Scientist: The target is a pyridoxamine 5'-phosphate oxidase family protein: MTGYTHDGPQILDADASWDLVEGTHVARLAVSVRGEPDIYPVTVRAHQRTLAFRTVPGTKLATLATNERVALEWDHVDDDGAWSVVARGTAHRVRNEHEVDAVQDGADPLVPTVDVPTEEWVVVEARELTGRRFARSED

The starting design is a 79-residue minibinder: MSEIEKRARELVEAIRKIPPSEYNNEGLEKNRKRFKEMLKRFDRKERAEIFKLVVELGEDLPDEKILFFQVLLDLVGEN

Predicted starting complex, target first:
């Protein structure tokens, strides 16, 4: 008996990859701020292949310029194995909650209903989304 | 110290103590429940004021803690 499963990671098709990230999940956001790379854990909402997250006033994340190239990474590890999904795209600020709702049409609104300062939503238009699954060795 | 400021300071200290092992979906849900309990006696305007203070008082927190500011911001918007 071999100590490893067959081959390296399995490449997931697009439907499977989007299914893994659908909903509200923690991701790692990779950005470049004034030429310096940074990585932040952020909550990202994914619905109907649209990705959005909130900036937070008074933090470095709030300084993200529009049209910046970004990446998002999700992963999960459990007893049966692991998976990861990477999205690469461009971040665009939206000005109001209706733009986010229109893009992420769903039962629950993504945008808060209170007058909290800075309702800055960022949509990531993914040019590429790649999912991989890693099986655990039985040994 | 006002009750608003007291709660904001308590939230900053709670966030400061969250270990990196909780920077995931499970930890997000655990801490969301904890923060919701800490905010339950405050109305929406008070929660917004608490949130503003948390961001100000938590300026020294590492950038990775932005995740939990996002959680608080969501809770401010709930009924």
């Amino acid at each position: 008996m071999t100590g490893y499963t067959h081959d390296g990671p399995q490449i997931l098709d697009a439907d499977a990859s989007w299914d893994l990230v659908e909903g509200t999940h923690v991701a790692r956001l990779a950005v470049s701020v004034r030429g310096e790379p940074d990585i932040y854990p952020v909550t990202v909402r994914a619905h109907q292949r649209t990705l959005a997250f909130r900036t937070v006033p008074g933090t470095k994340l709030a300084t993200l310029a529009t049209n910046e190239r970004v990446a998002l990474e999700w992963d999960h590890v459990d007893d049966d194995g692991a998976w990861s999904v990477v999205a690469r795209g461009t971040a665009h600020r939206v000005r109001n909650e209706h733009e986010v709702d229109a893009v992420q049409d769903g039962a629950d609104p993504l945008v808060p209903t209170v007058d909290v300062p800075t309702e800055e939503w960022v949509v990531v238009e993914a040019r590429e989304l790649t999912g991989r699954r890693f099986a655990r060795s039985e040994d | 110290m006002s009750e608003i400021e007291k709660r904001a300071r308590e939230l900053v200290e709670a966030i400061r103590k969250i270990p990196p092992s909780e920077y995931n979906n499970e930890g997000l849900e655990k801490n969301r429940k904890r923060f919701k309990e800490m905010l339950k006696r405050f109305d929406r305007k008070e929660r917004a004021e608490i949130f503003k203070l948390v961001v100000e008082l938590g300026e020294d927190l590492p950038d990775e803690k932005i995740l939990f500011f996002q959680v608080l911001l969501d809770l401010v918007g709930e009924n």

How does it sit?

Colleague: The structures and outcomes here all come from comparing predictions, with nothing measured. Binder helix 4 dominates: L67 rests on target V26, P41, V42 and T43, Q70 hydrogen-bonds to the target backbone, and D63 and D74 pair with target K60 and R54, respectively. On helix 2, N25 and L28 reach target H25 and V26.

Scientist: Which direction does binding move with the binder replacements V55I and L67R?

Colleague: Sharply downward, in the prediction. No reliable pose emerges. Arginine probably suits leucine's largely nonpolar patch poorly, though V55I may contribute.

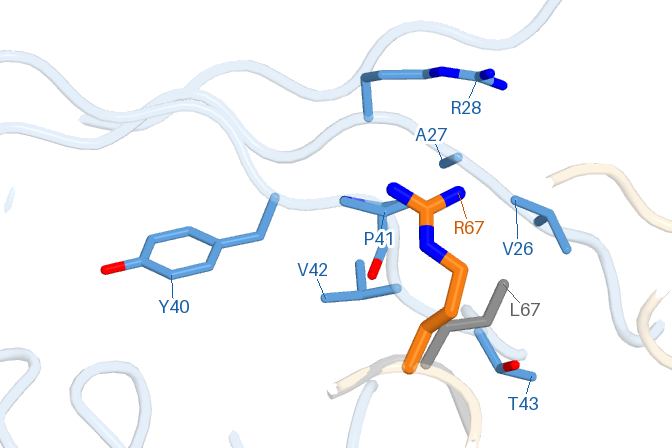
L67R overlaid on the earlier pose near target V26 and P41, with the old side chain gray, the new orange and target residues blue. The close-ups each come from a single predicted structure, whose polar contacts are dashed; only those that persist from model to model count as bonds in the text.

Scientist: Do N24Y, E64A and L67I compromise binding?

Colleague: Yes, predicted binding suffers greatly, with no dependable placement. E64 and L67 originally share target P41. Isoleucine's branching near the backbone may fit badly there, but this variant doesn't isolate it.

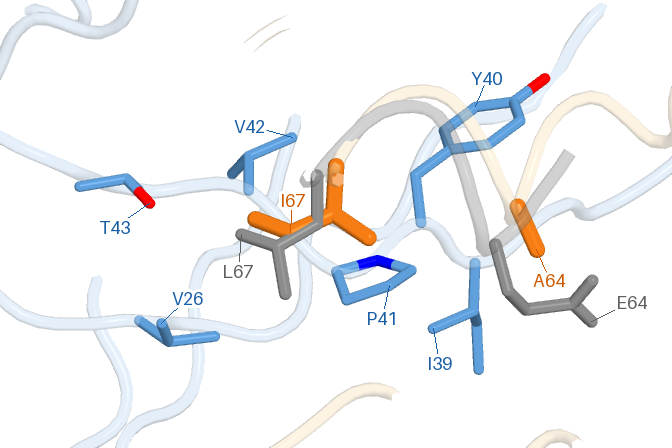
L67I and E64A near target V26 and P41.

Scientist: Do L73W and G77V help or hurt?

Colleague: Neither, as modelled. On helix 4, tryptophan keeps target R54 and adds P57, while valine reaches target E119. The pose shifts and other contacts disappear, perhaps cancelling those gains.

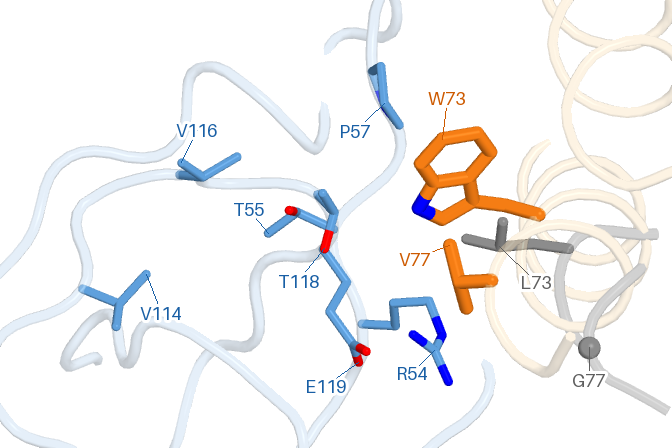
L73W and G77V near target R54, P57 and E119.

Scientist: Where does binding go with F51Y, K52E and F69K?

Colleague: Downward, by prediction. Lysine keeps the ring's contact with target V56 but loses T59, and L67 slips off target V26 and T43. Position 69 may prefer an aromatic ring.

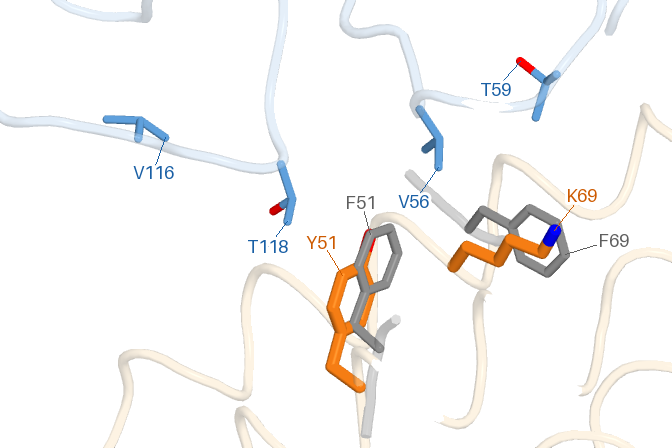
F69K and F51Y near target V56 and T59.

Scientist: Do V55L and L73A compromise it?

Colleague: No, predicted binding roughly matches the start. L55, on helix 3, settles against target P57, and alanine still reaches target R54, suggesting position 73 needs little bulk. The starting design stays.

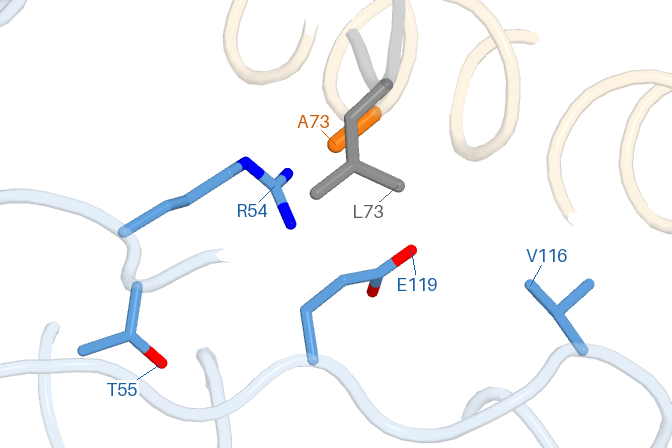
L73A near target R54.

Scientist: Do D63K, F69Y and V76A help or hurt?

Colleague: They help predicted binding, making this the best design so far. Position 63 trades its salt bridge with target K60 for one with target D38, and hydrogen-bonds to the target's I39 backbone. Y69 retains target V56 and T59, while A76 has no steady contact. The pose shifts too, so credit is uncertain.

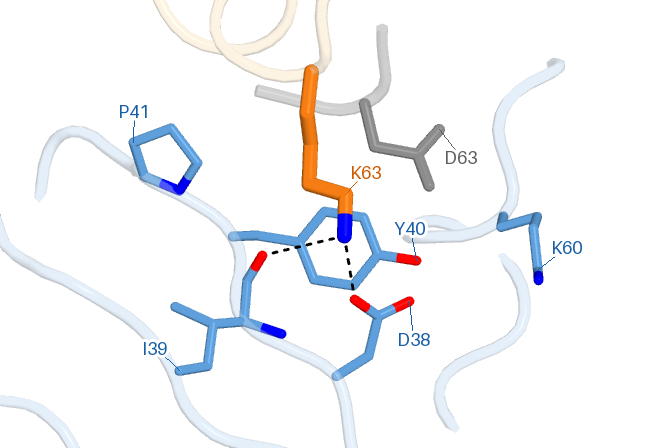
D63K near target D38, I39 and K60.

Scientist: From there, which way do L67Q and Q70K take binding?

Colleague: Far downward in the prediction, with no credible pose. Position 67 turns polar, and lysine cannot reproduce the glutamine amide that bonds to the backbone of target T43 and R54. Either could be responsible.

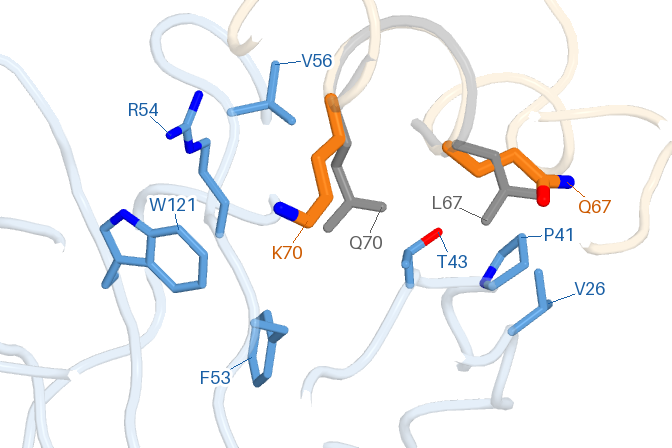
Q70K and L67Q overlaid on the earlier pose near target P41, T43 and R54.

Scientist: Do S21A, R32Y and K63D compromise the best design so far?

Colleague: Yes, modelled binding weakens. Aspartate regains target K60 but faces the negative target D38 that lysine paired with. Positions 21 and 32 make no steady contact, so the charge reversal is the likeliest cause.

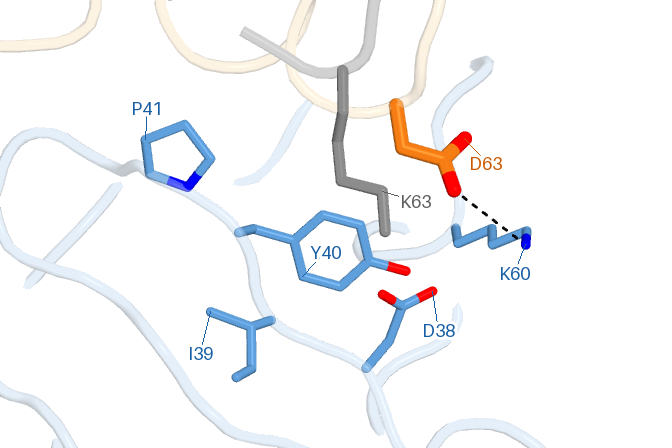
K63D near target D38 and K60.

Scientist: Do F51K and Q70T help or hurt?

Colleague: They hurt badly, and the predicted placement becomes unreliable. Threonine may be too short for glutamine's backbone bonds, while F51K removes a ring lying against target V56.

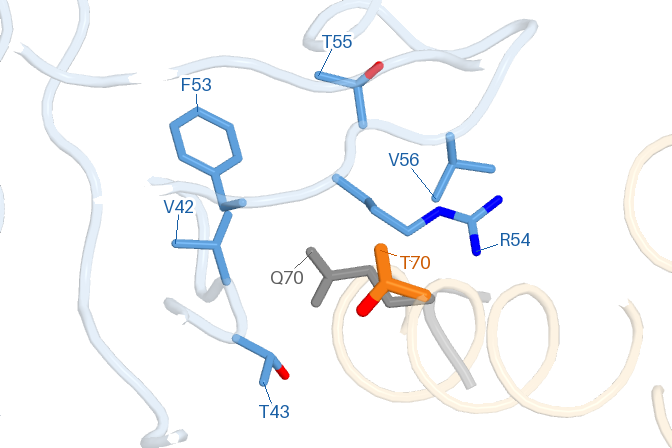
Q70T near target T43 and R54.

Scientist: Which direction with I66M and L67V?

Colleague: Steeply downward, as computed, leaving no trustworthy pose. Valine may underfill leucine's site, and it branches early like isoleucine. Methionine could also disturb I66's fit against target V56 and T59.

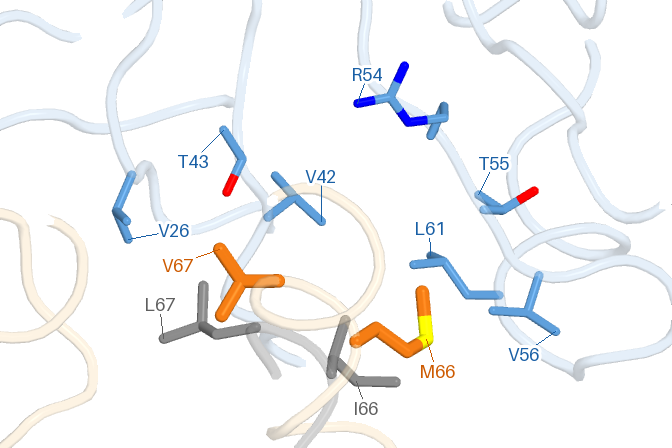
I66M and L67V near target V26, V42 and V56.

Scientist: Do E64M and I66Y set binding back?

Colleague: Yes, in the prediction. Methionine keeps target P41, while tyrosine exchanges target V56 for Y40 and retains T59. The larger ring may fit less well than isoleucine.

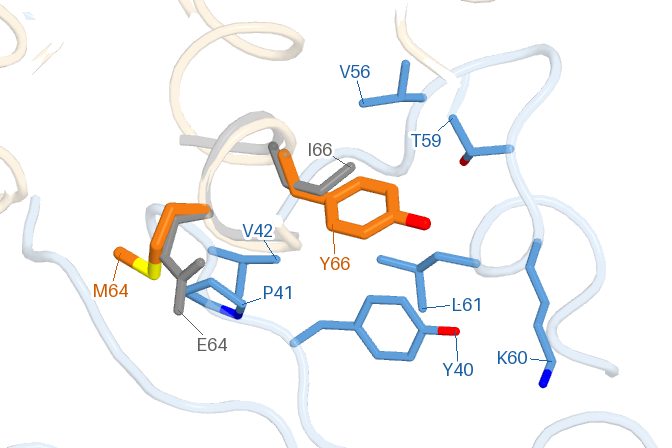
I66Y and E64M near target Y40, P41 and T59.

Scientist: Do K63R and Y69T help or hurt?

Colleague: They hurt predicted binding greatly. Arginine preserves the bridge to target D38 but leaves target Y40 and P41. Threonine loses target T59, and Q70 loses its bond to the target's T43 backbone. Keeping the charge is apparently insufficient.

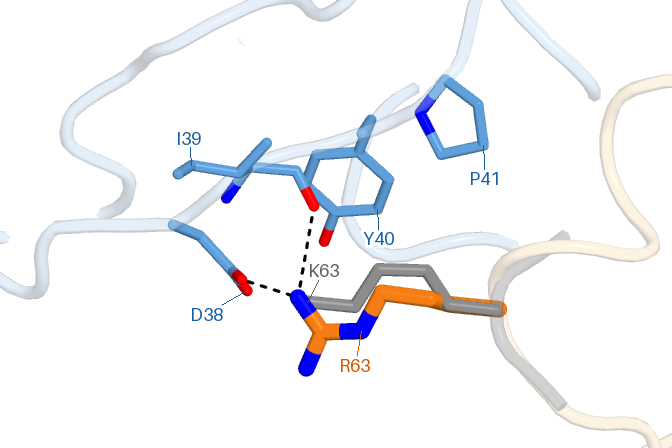
K63R near target D38, Y40 and P41.

Scientist: Where do F51G, E64L and D74E move binding?

Colleague: Far downward, with no convincing pose predicted. Glycine may loosen helix 3, and the longer acid may misalign D74's bridge to target R54, but the causes can't be separated.

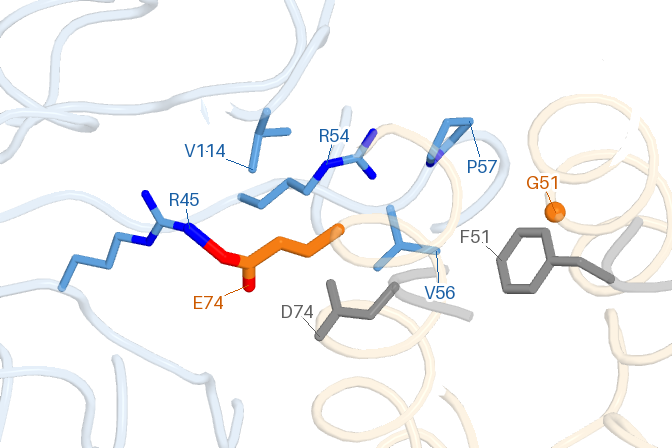
D74E and F51G near target R54 and V56.

Scientist: Do N25D and K63D compromise binding?

Colleague: No, they're a predicted improvement and are carried forward. D25 keeps asparagine's bonds to target H25 and the V26 backbone, swaps the target's T24 backbone for that of H25, and nestles against both residues. L28 gains target V26 and T43, and D63 returns to target K60. Since K63D earlier accompanied a decline, N25D probably drives the gain.

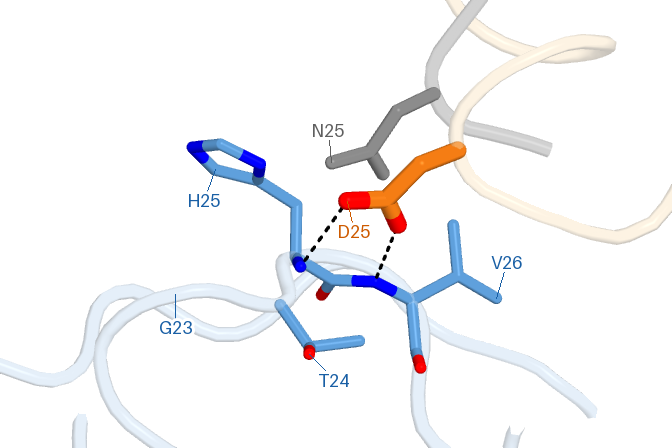
N25D near target T24, H25 and V26.

Scientist: Do D63E, E64L and Y69P help or hurt?

Colleague: They hurt, as modelled. Glutamate keeps target K60 and leucine adds target I39, but proline loses target T59 and may distort helix 4. The pose shifts, and D25 sheds contacts.

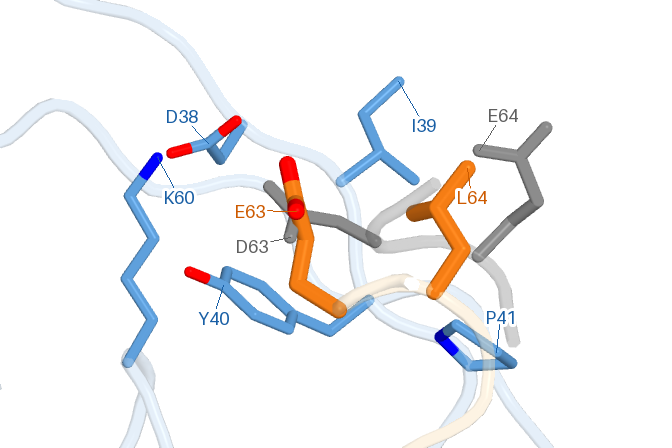
D63E and E64L near target I39, P41 and K60.

Scientist: Which direction with L28H, F51P and L67F?

Colleague: Nowhere; predicted binding stays about flat, so they aren't kept. Phenylalanine retains all of L67's partners, suggesting room for a larger nonpolar group. H28 trades target T43 for H25, and P51 leaves the interface.

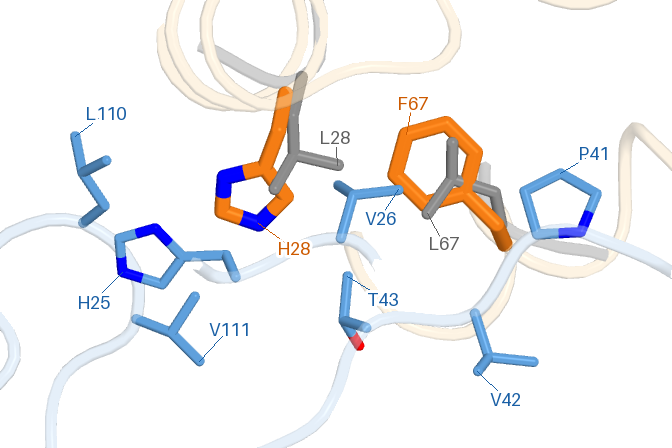
L67F and L28H near target H25, V26 and P41.

Scientist: Do F51Y and E64K compromise binding?

Colleague: Yes, the prediction worsens. Lysine adds a bridge to target D38, yet tyrosine only grazes target V56 and P57, and D25 and L28 lose contacts. Those losses may outweigh the new bridge.

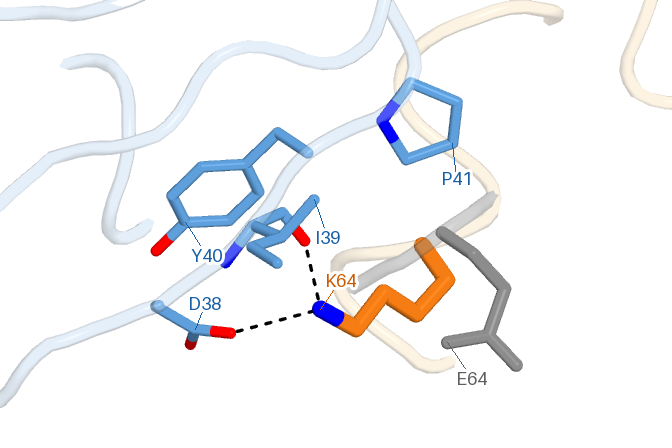
E64K near target D38 and I39.

Scientist: Do F51L and Q70M help or hurt?

Colleague: They help in the prediction, and both are kept. Methionine gives up glutamine's hydrogen bonds but still touches target V42, while L51 leaves target V56 and P57. Those local losses don't explain the gain. It may arise elsewhere, as E29 meets target L110 and R44 forms a salt bridge with target D115.

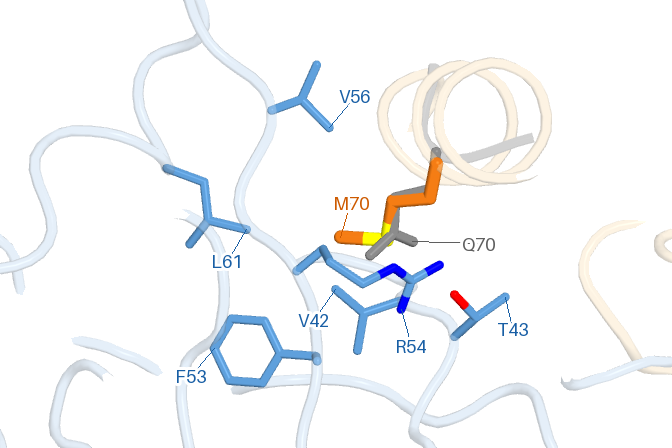
Q70M near target V42 and T43.

Scientist: Which way does binding move with N24H and L28P?

Colleague: Sharply downward, as computed, with no dependable pose. N24 only brushes target V26, whereas L28 leans on target V26 and T43. Proline plausibly removes that support and disrupts helix 2.

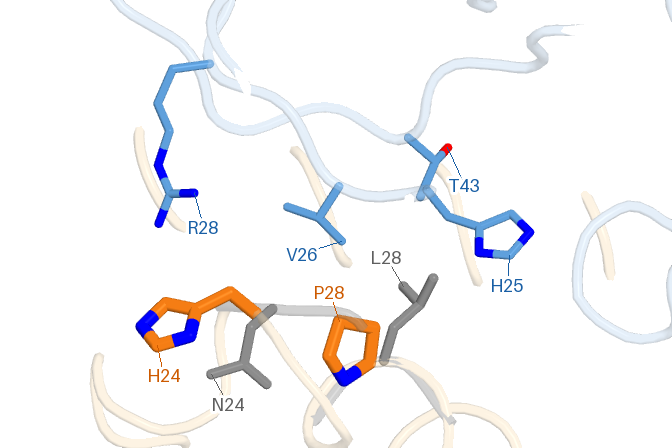
L28P and N24H overlaid on the earlier pose near target V26 and T43.

Scientist: Which design is best overall?

Colleague: The one carrying N25D, F51L, F69Y, Q70M and V76A, predicted to bind far better than the start, with a confidently modelled interface: MSEIEKRARELVEAIRKIPPSEYNDEGLEKNRKRFKEMLKRFDRKERAEILKLVVELGEDLPDEKILFYMVLLDLAGEN

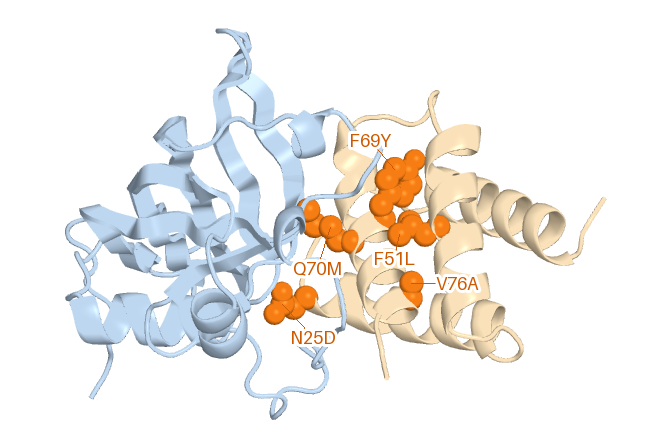
The final complex, with the target pale blue, the binder pale orange and side chains that differ from the start as orange spheres.

Scientist: What does this target want from a binder?

Colleague: The predictions favor a nonpolar face on helix 4: isoleucine at 66, leucine or perhaps phenylalanine at 67, an aromatic ring at 69 against target V56 and T59, and methionine at 70 against target V42. Around it, they favor D25 bonding to target H25 and V26, L28 alongside, D74 pairing with target R45 and R54, and R44 with target D115. Position 63 can use either charge, depending on context, and 73 tolerates different sizes.

They disfavor polar or beta-branched residues at 67, lysine or threonine at 70, and proline at 28 or 69. Because the replacements come in groups, each of these preferences is an inference.